# A nanobody against the thioesterase THEM4

The surface this nanobody covers is made of neighboring β-strands and a bit of loop, with charged, polar and hydrophobic side chains close together. It belongs to the acyl-coenzyme A thioesterase THEM4 from Actinomycetes. Every structure and outcome here is a computed prediction, and none rests on a binding measurement.

Target sequence: MQARRSGEGVDAQHVFDKRHVGAPGIAHGGAVATVVDDLFGFLLYVVGELAVTRNLNVEYLAPVRLGVPYQCQAELAQRERRKLFMNARVKDQGGLVVVTARALFLTVDVAHFGDEGAATFDMLRRR

Starting nanobody: QVQLVESGGGSVQAGGSLRLSCAASGNISYIKFMGWFRQGPGKEREGVASIRLNTGNTYYTDSVKGRFTISQDNAKNTIYLQMNSLKPEDTAMYFCAGAAFSSDDVLSPWSYDYWGRGTQVTVSS

Here is the predicted structure of the unmutated complex.
């Protein structure tokens, strides 16, 4: 999955392969959730935060077909101190939302880790 | 889950006023903007007014500009639609809606993810 910054969030196109089968021709729910969580990971990078998942809620609205491209989108909905509230959705090629997801992340403060990390850590610590 | 509950509907004579309320509860931190939609008999659901919760920016369909005002409570859990100078063509079921994703088209029902059950507004001549 290759994610790209798009507007206020991240987008990716993803194809579920047969290694992730849950039922004939249909992706396993756990594989779908993993792709969504990876997308949230890219979003954390885009918004410049180090955080851990507090919760992840995934709703499966329609079957996710193997071998079919899906458009995956995630956005930061709100920030409240250490809390990051994020939305994601998975659309088929016709624009039908087949999966929605919500996540709560909690930011963490990490020690210095190299010069490049120091600038990032300084930015995160001002919070 | 997000739950949206409308209130304030009813019957009124043409030229009258009504104020609709929409209370949001549940996972409300995931909502980016909210709006009012309406559906008359035999018609498609149409956007009426929207508000971006983080900026307060408001948007209206042309037929209600100058007559209707959308607003939000400082507590961020409730939006209102003040409807003045009501006309019989404003008769409809009014729905509150909430959106989880950014959109440039805040009056399109396709931009919204959460919907209330609606409240009836009837304007008699």
């Amino acid at each position: 999955m290759q994610a790209r910054r798009s507007g206020e969030g991240v987008d990716a196109q993803h194809v579920f392969d047969k290694r992730h089968v849950g039922a004939p021709g249909i992706a396993h729910g756990g594989a779908v959730a993993t792709v969504v969580d990876d997308l949230f990971g890219f979003l954390l990078y885009v918004v410049g935060e180090l955080a851990v998942t507090r919760n992840l809620n995934v709703e499966y609205l329609a079957p996710v077909r193997l071998g079919v491209p899906y458009q995956c989108q995630a956005e930061l909905a709100q920030r409240e101190r250490r809390k990051l509230f994020m939305n994601a959705r998975v659309k088929d090629q016709g624009g039908l939302v087949v999966v929605t997801a919500r996540a709560l992340f909690l930011t963490v403060d990490v020690a210095h880790f190299g010069d490049e990390g120091a600038a990032t850590f300084d930015m995160l610590r001002r919070r | 889950q997000v739950q949206l509950v409308e209130s304030g509907g009813g019957s009124v004579q043409a030229g009258g006023s009504l104020r609709l309320s929409c209370a949001a509860s549940g996972n409300i931190s995931y909502i980016k903007f909210m709006g009012w939609f309406r559906q008359g008999p035999g018609k498609e659901r149409e956007g009426v007014a929207s508000i971006r919760l983080n900026t307060g920016n408001t948007y209206y369909t042309d037929s209600v500009k100058g007559r209707f005002t959308i607003s939000q409570d400082n507590a961020k859990n409730t939006i209102y639609l003040q409807m003045n100078s009501l006309k019989p063509e404003d008769t409809a079921m009014y729905f509150c809606a909430g959106a989880a994703f950014s959109s440039d088209d805040v009056l399109s029902p396709w931009s919204y993810d959460y919907w209330g059950r609606g409240t009836q507004v009837t304007v008699s001549s």

Residues are numbered sequentially along each chain, without an antibody numbering scheme. All substitutions are in the nanobody, and each mutant is built on and compared with the working design, the best one so far.

## 1. Does the K32R+F101Y mutant bind less well than the starting nanobody?

Yes, it is predicted to bind far less well. In the starting nanobody, Lys32 of CDR1 forms salt bridges with target Glu8 and Glu75, while Phe101 of CDR3 lies against target Gln73, Glu75, Asn87, Ala88 and Arg89. Both replacements are conservative but larger, and the mutant cannot be placed reliably, so their separate effects are unclear.

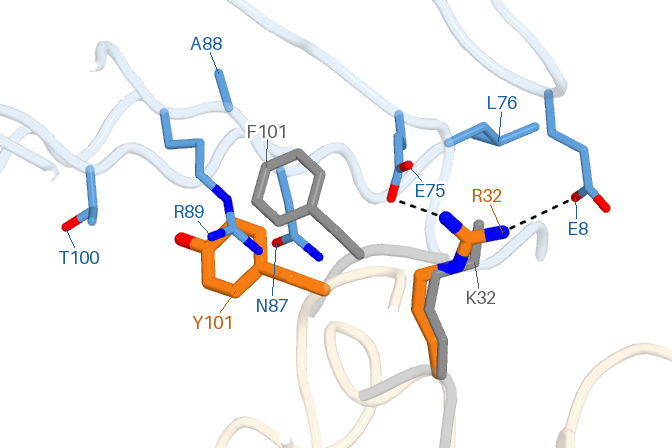
K32R+F101Y near target Glu8, Glu75, Leu76 and Asn87 to Arg89, with old side chains gray, new ones orange and target residues blue. Each close-up shows one of several predicted models, with close polar atoms joined by dashes; the text counts only contacts that most of the models share.

## 2. Does I31V+D113E weaken or strengthen binding?

It strengthens predicted binding. Position 31 in CDR1 has no lasting target contact as either residue. In CDR3, Asp113 only grazes target Arg89, whereas glutamate, one methylene longer, forms a salt bridge with it. The binder's Arg52 also pairs with target Glu8, and its Ser102 settles against that glutamate. The added charge pairs plausibly explain the gain, though neither substitution is tested alone. Both enter the working design.

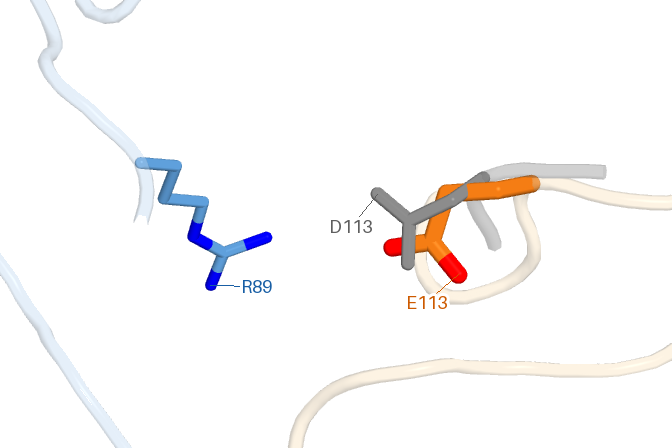
D113E beside target Arg89.

## 3. Is the interaction likely to be reinforced by S29P+A100D?

No, it is likely undermined. Proline at CDR1 position 29 keeps serine's contact with target Phe85 but has no hydroxyl to hydrogen-bond to target Glu80. In CDR3, Asp100 retains alanine's packing and backbone hydrogen bond with target Asn87. The cost may come from the lost bond or from bringing a charge into the interface without a partner.

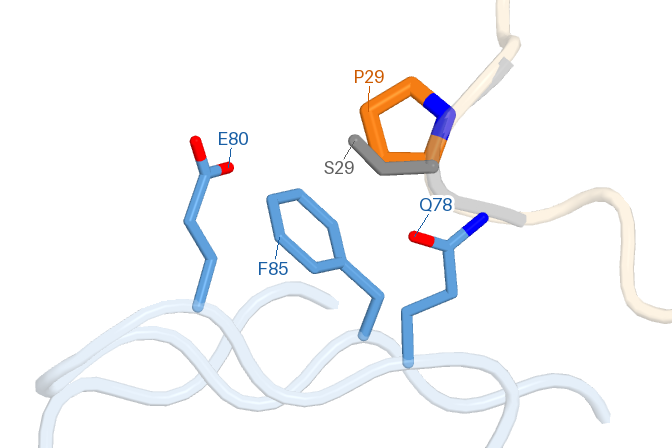
S29P with target Gln78, Glu80 and Phe85.

## 4. Does the R52Y+F101Y mutant bind less well than the working design?

Yes, the prediction is for weaker binding. Tyrosine at CDR2 position 52 gives up arginine's salt bridge to target Glu8, and the binder's Ser102 stops packing there too. Tyr101 keeps phenylalanine's contacts and adds hydrogen bonds to the backbone of target Ala88 and Arg89. Tyrosine can thus fit at 101, but any benefit seems outweighed by the losses around target Glu8.

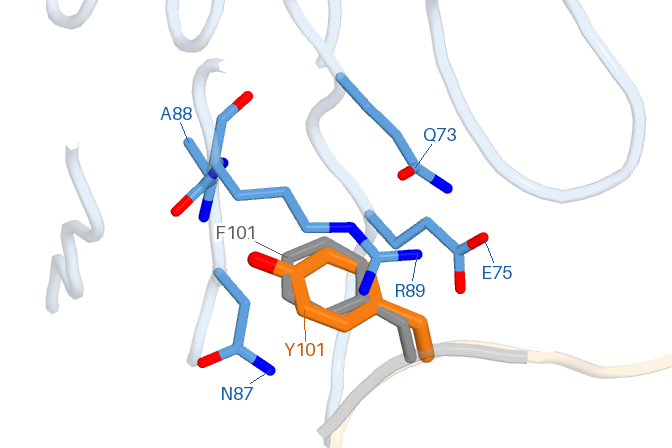
F101Y among target Gln73, Glu75, Asn87, Ala88 and Arg89.

## 5. Does Y30F+S102R weaken or strengthen binding?

It weakens predicted binding sharply, leaving no dependable model of the complex. Tyr30 in CDR1 ordinarily rests on target Phe85, Met86, Asn87, Arg102 and Ala103, and its hydroxyl, which phenylalanine lacks, bonds to the backbone of the last. Ser102 in CDR3 hydrogen-bonds to target Glu8 and Glu75. Arginine suits their charge but may be too long for a place that serine fills.

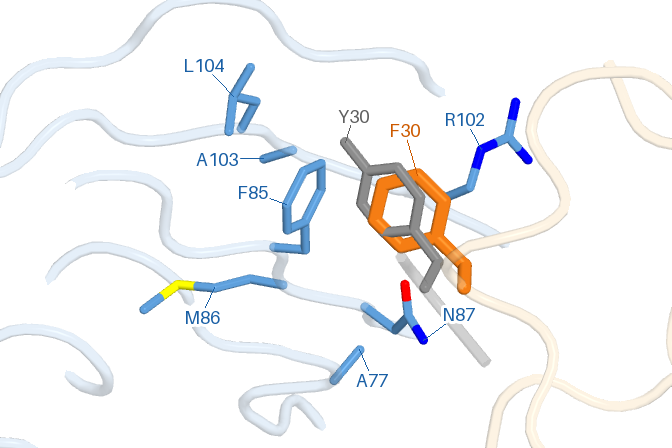
Y30F with target Ala77, Phe85 to Asn87 and Arg102 to Leu104.

## 6. Is the interaction likely to be reinforced by N27M+S29T?

No, it is likely weakened. In CDR1, methionine packs against target Arg102, which Asn27 only brushes. Thr29, however, loses serine's hydrogen bond to target Glu80 and makes only glancing contact with target Ala77, Gln78 and Phe85. Its branched side chain may sit poorly here, costing more than methionine adds.

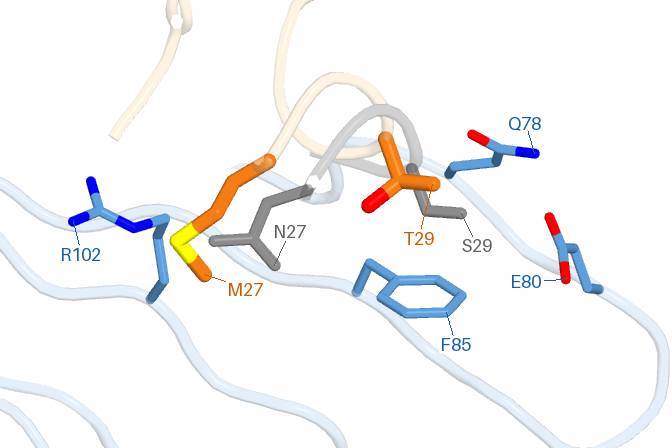
N27M+S29T near target Gln78, Glu80, Phe85 and Arg102.

## 7. Does the R52W+S102P mutant bind less well than the working design?

Yes, far less well by prediction, and no convincing bound arrangement emerges. Tryptophan cannot replace the charge that Arg52 offers target Glu8. Proline has neither the hydroxyl nor the backbone NH that make Ser102 a good partner for target Glu8 and Glu75. Together they probably leave this acidic patch short of hydrogen-bond donors.

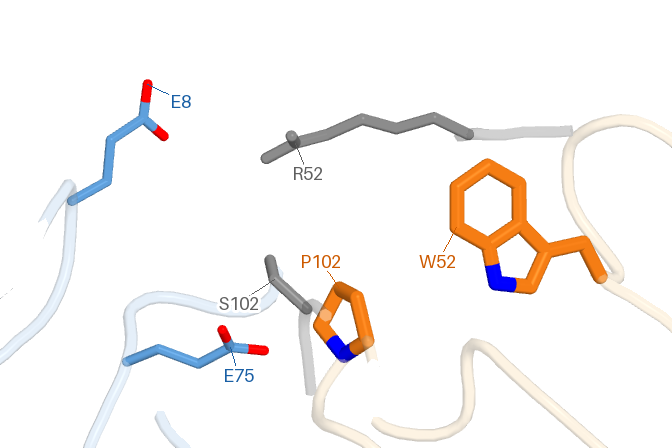
R52W+S102P beside target Glu8 and Glu75.

## 8. Does K32F+F101I weaken or strengthen binding?

It greatly weakens predicted binding. Phenylalanine at 32 removes the positive charge that pairs with target Glu8 and Glu75. Isoleucine at 101 puts a branched side chain where a flat ring spreads across the target's strands. Either could be responsible, and the modelled complex is too uncertain to show new contacts.

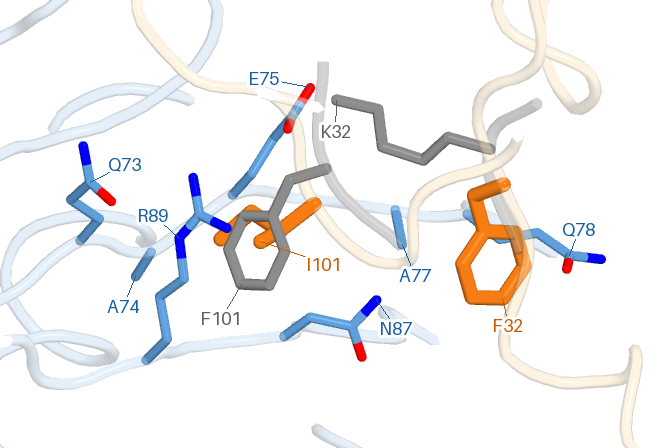
K32F+F101I near target Gln73 to Glu75, Ala77, Gln78, Asn87 and Arg89.

## 9. Is the interaction likely to be reinforced by S29W+F101T?

No, it is likely badly undermined, and the nanobody finds no clear position on the target. Tryptophan brings great bulk to the spot where Ser29 meets target Glu80 and Phe85. Threonine is probably too small to cover what Phe101 covers, from target Gln73 across to Arg89. Crowding, lost packing or both could account for the result.

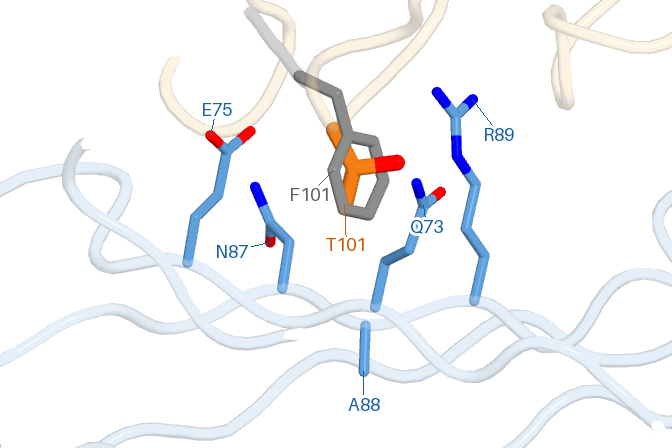
F101T with target Gln73, Glu75, Asn87, Ala88 and Arg89.

## 10. Does the S29P+S108A mutant bind less well than the working design?

No, it is predicted to bind better. Pro29 again keeps the contact with target Phe85 and forgoes the hydrogen bond to target Glu80, while CDR3 position 108 makes no consistent contact before or after. The contacts do not explain the gain, although proline might stiffen CDR1 in a useful shape. The result also points to A100D as the likelier liability in mutant 3. Both substitutions join the working design.

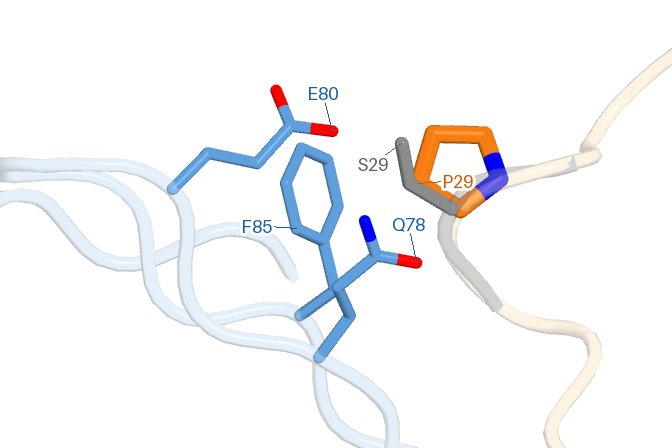
S29P alongside target Gln78, Glu80 and Phe85.

## 11. Does A99L+A100L weaken or strengthen binding?

It weakens binding in the model. Position 99 of CDR3 stays out of steady contact, and position 100 keeps its backbone hydrogen bond to target Asn87, so the contacts offer no explanation. The leucines add bulk without gaining a partner and may disturb the loop just before the binder's Phe101.

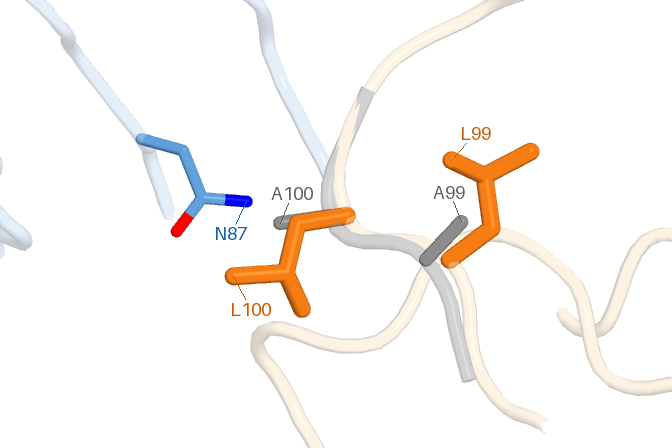
A99L+A100L near target Asn87.

## 12. Is the interaction likely to be reinforced by Y30F+N54S?

No, it is likely left about as it is, and the working design stands. Phe30 keeps tyrosine's packing and its backbone hydrogen bond to target Asn87, losing only the bond to target Ala103. In CDR2, Ser54 drops asparagine's faint contact with target Ala77. The ring at 30 seems to matter more than its hydroxyl, which shifts suspicion in mutant 5 toward S102R.

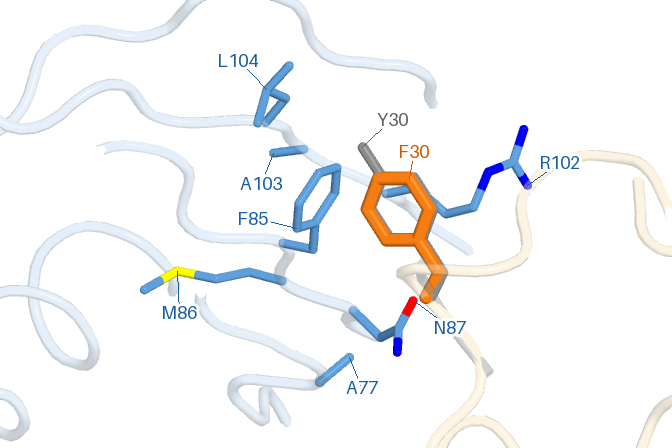
Y30F against target Phe85 to Asn87 and Arg102 to Leu104, with target Ala77 also drawn.

## 13. Does the F101T+S102Q mutant bind less well than the working design?

Yes, it is expected to bind much less well, and its placement is unreliable. Threonine removes the ring that lies on target Asn87 and its neighbors. Glutamine can donate hydrogen bonds, but its length may keep it from meeting target Glu8 and Glu75 as Ser102 does. With adjacent CDR3 residues changed together, neither can be singled out.

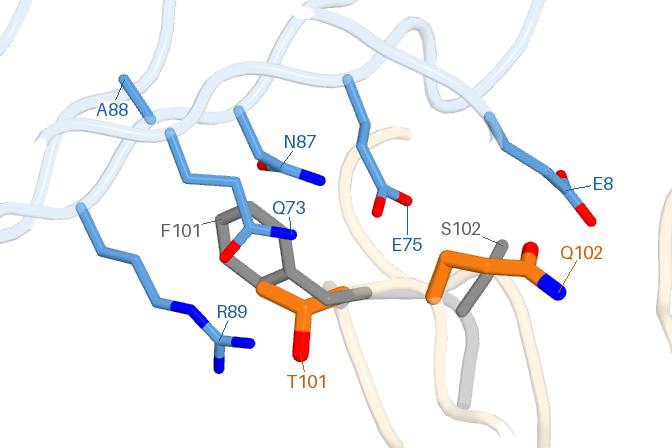
F101T+S102Q, laid onto the earlier design's pose, with target Glu8, Gln73, Glu75 and Asn87 to Arg89.

## 14. Does Y30F+K32L weaken or strengthen binding?

It weakens predicted binding by a wide margin. Phe30 behaves as in mutant 12, which makes K32L the probable cause. Leucine still touches target Ala77 but loses lysine's salt bridges to target Glu8 and Glu75 and its hydrogen bond to the target's Leu76 backbone. The binder's Ser102 also lets go of target Glu8, and its Asn27 no longer packs on target Arg102. New hydrogen bonds from binder residues 28, 31 and 54 to target Gln78 and Ala77 do not compensate.

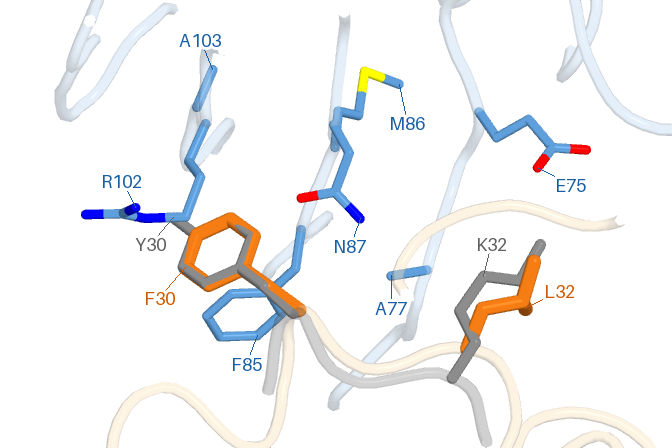
Y30F+K32L with target Glu75, Ala77, Phe85 to Asn87, Arg102 and Ala103.

## 15. Is the interaction likely to be reinforced by R52S+S102R?

No, it is likely much weakened. Ser52 loses arginine's salt bridge to target Glu8. The new arginine at binder position 102 keeps only the backbone hydrogen bond to target Glu75, without serine's side-chain bonds to either glutamate. Net charge is unchanged, which suggests that the placement of a positive group matters more than its mere presence.

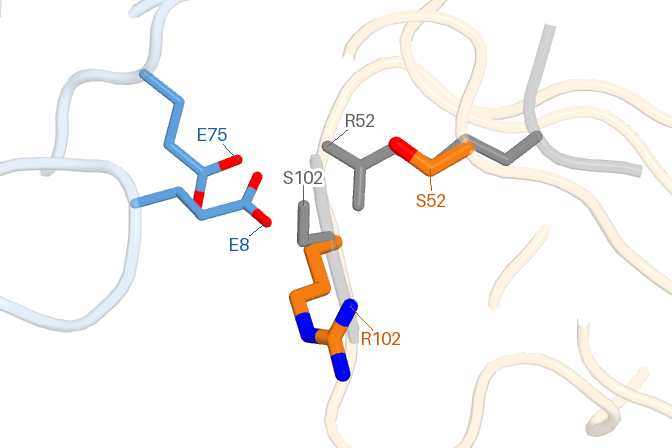
R52S+S102R beside target Glu8 and Glu75.

## 16. Does the K32R+R52Y mutant bind less well than the working design?

Yes, its predicted binding is weaker. Arg32 preserves lysine's salt bridges and its contact with target Ala77, but misses the target's Leu76 backbone. Tyr52 again fails to replace arginine's bridge to target Glu8, and the binder's Ser102 loses its hold on that residue. As in mutant 4, loosening around target Glu8 is a plausible cause, though K32R may contribute.

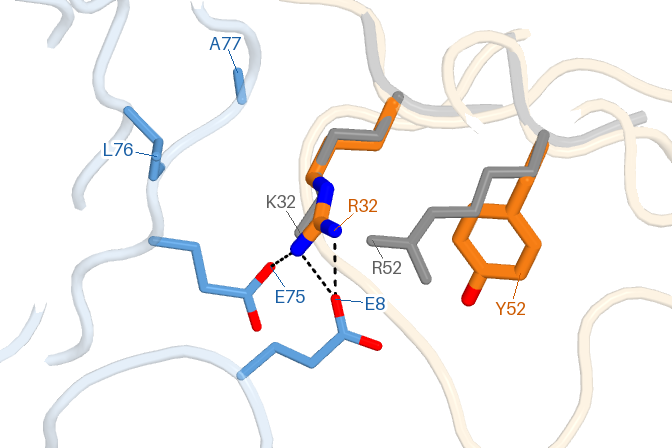
K32R+R52Y near target Glu8, Glu75, Leu76 and Ala77.

## 17. Does Y30L+F101S weaken or strengthen binding?

It weakens predicted binding severely, and no trustworthy complex results. The aromatic rings of Tyr30 and Phe101 both press on target Asn87 and the strands around it. Leucine and especially serine offer less surface, so the mutant probably loses much of that packing.

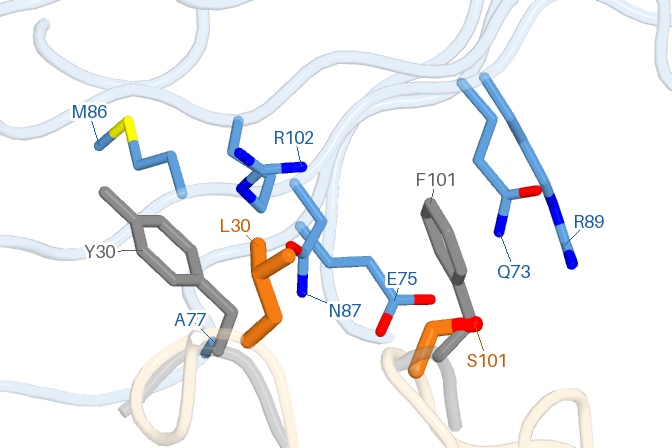
Y30L+F101S, laid onto the earlier design's pose, with target Gln73, Glu75, Ala77, Met86, Asn87, Arg89 and Arg102.

## The best design and what this target wants

The best design is mutant 10, carrying S29P+I31V+S108A+D113E. It is predicted to bind far better than the starting nanobody, and its interface is modelled with confidence.

Final nanobody: QVQLVESGGGSVQAGGSLRLSCAASGNIPYVKFMGWFRQGPGKEREGVASIRLNTGNTYYTDSVKGRFTISQDNAKNTIYLQMNSLKPEDTAMYFCAGAAFSSDDVLAPWSYEYWGRGTQVTVSS

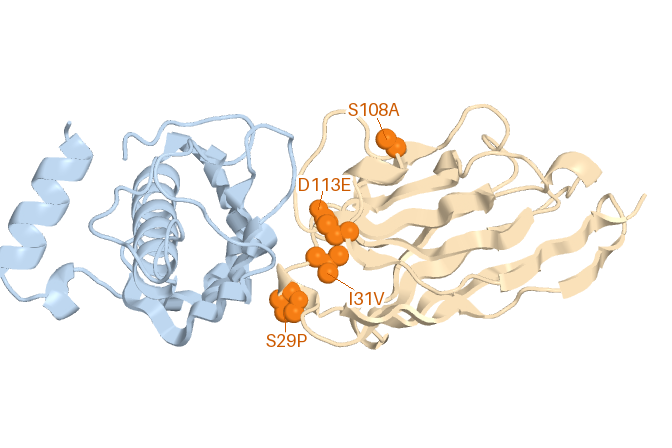
The whole final complex, with the target pale blue, the nanobody pale orange and the side chains that differ from the start as orange spheres.

The predictions favor aromatic rings at binder positions 30 and 101, lying on the strands around target Asn87. Tyrosine or phenylalanine serves at 30. Phenylalanine is the best-supported choice at 101, where tyrosine can fit but appears only in weaker mutants.

For the acidic patch of target Glu8 and Glu75, they favor lysine at binder position 32, arginine at 52 and a small hydrogen-bonding serine at 102. Glutamate at 113 reaches target Arg89, proline at 29 sits well on target Phe85, and alanine suffices at 100, where the backbone bonds to target Asn87.

Because the substitutions come in pairs, these preferences are inferences. On that basis, the predictions argue against removing either ring, neutralizing position 32 or 52, replacing the serine at 102, and adding bulk at 99 and 100 or charge at 100.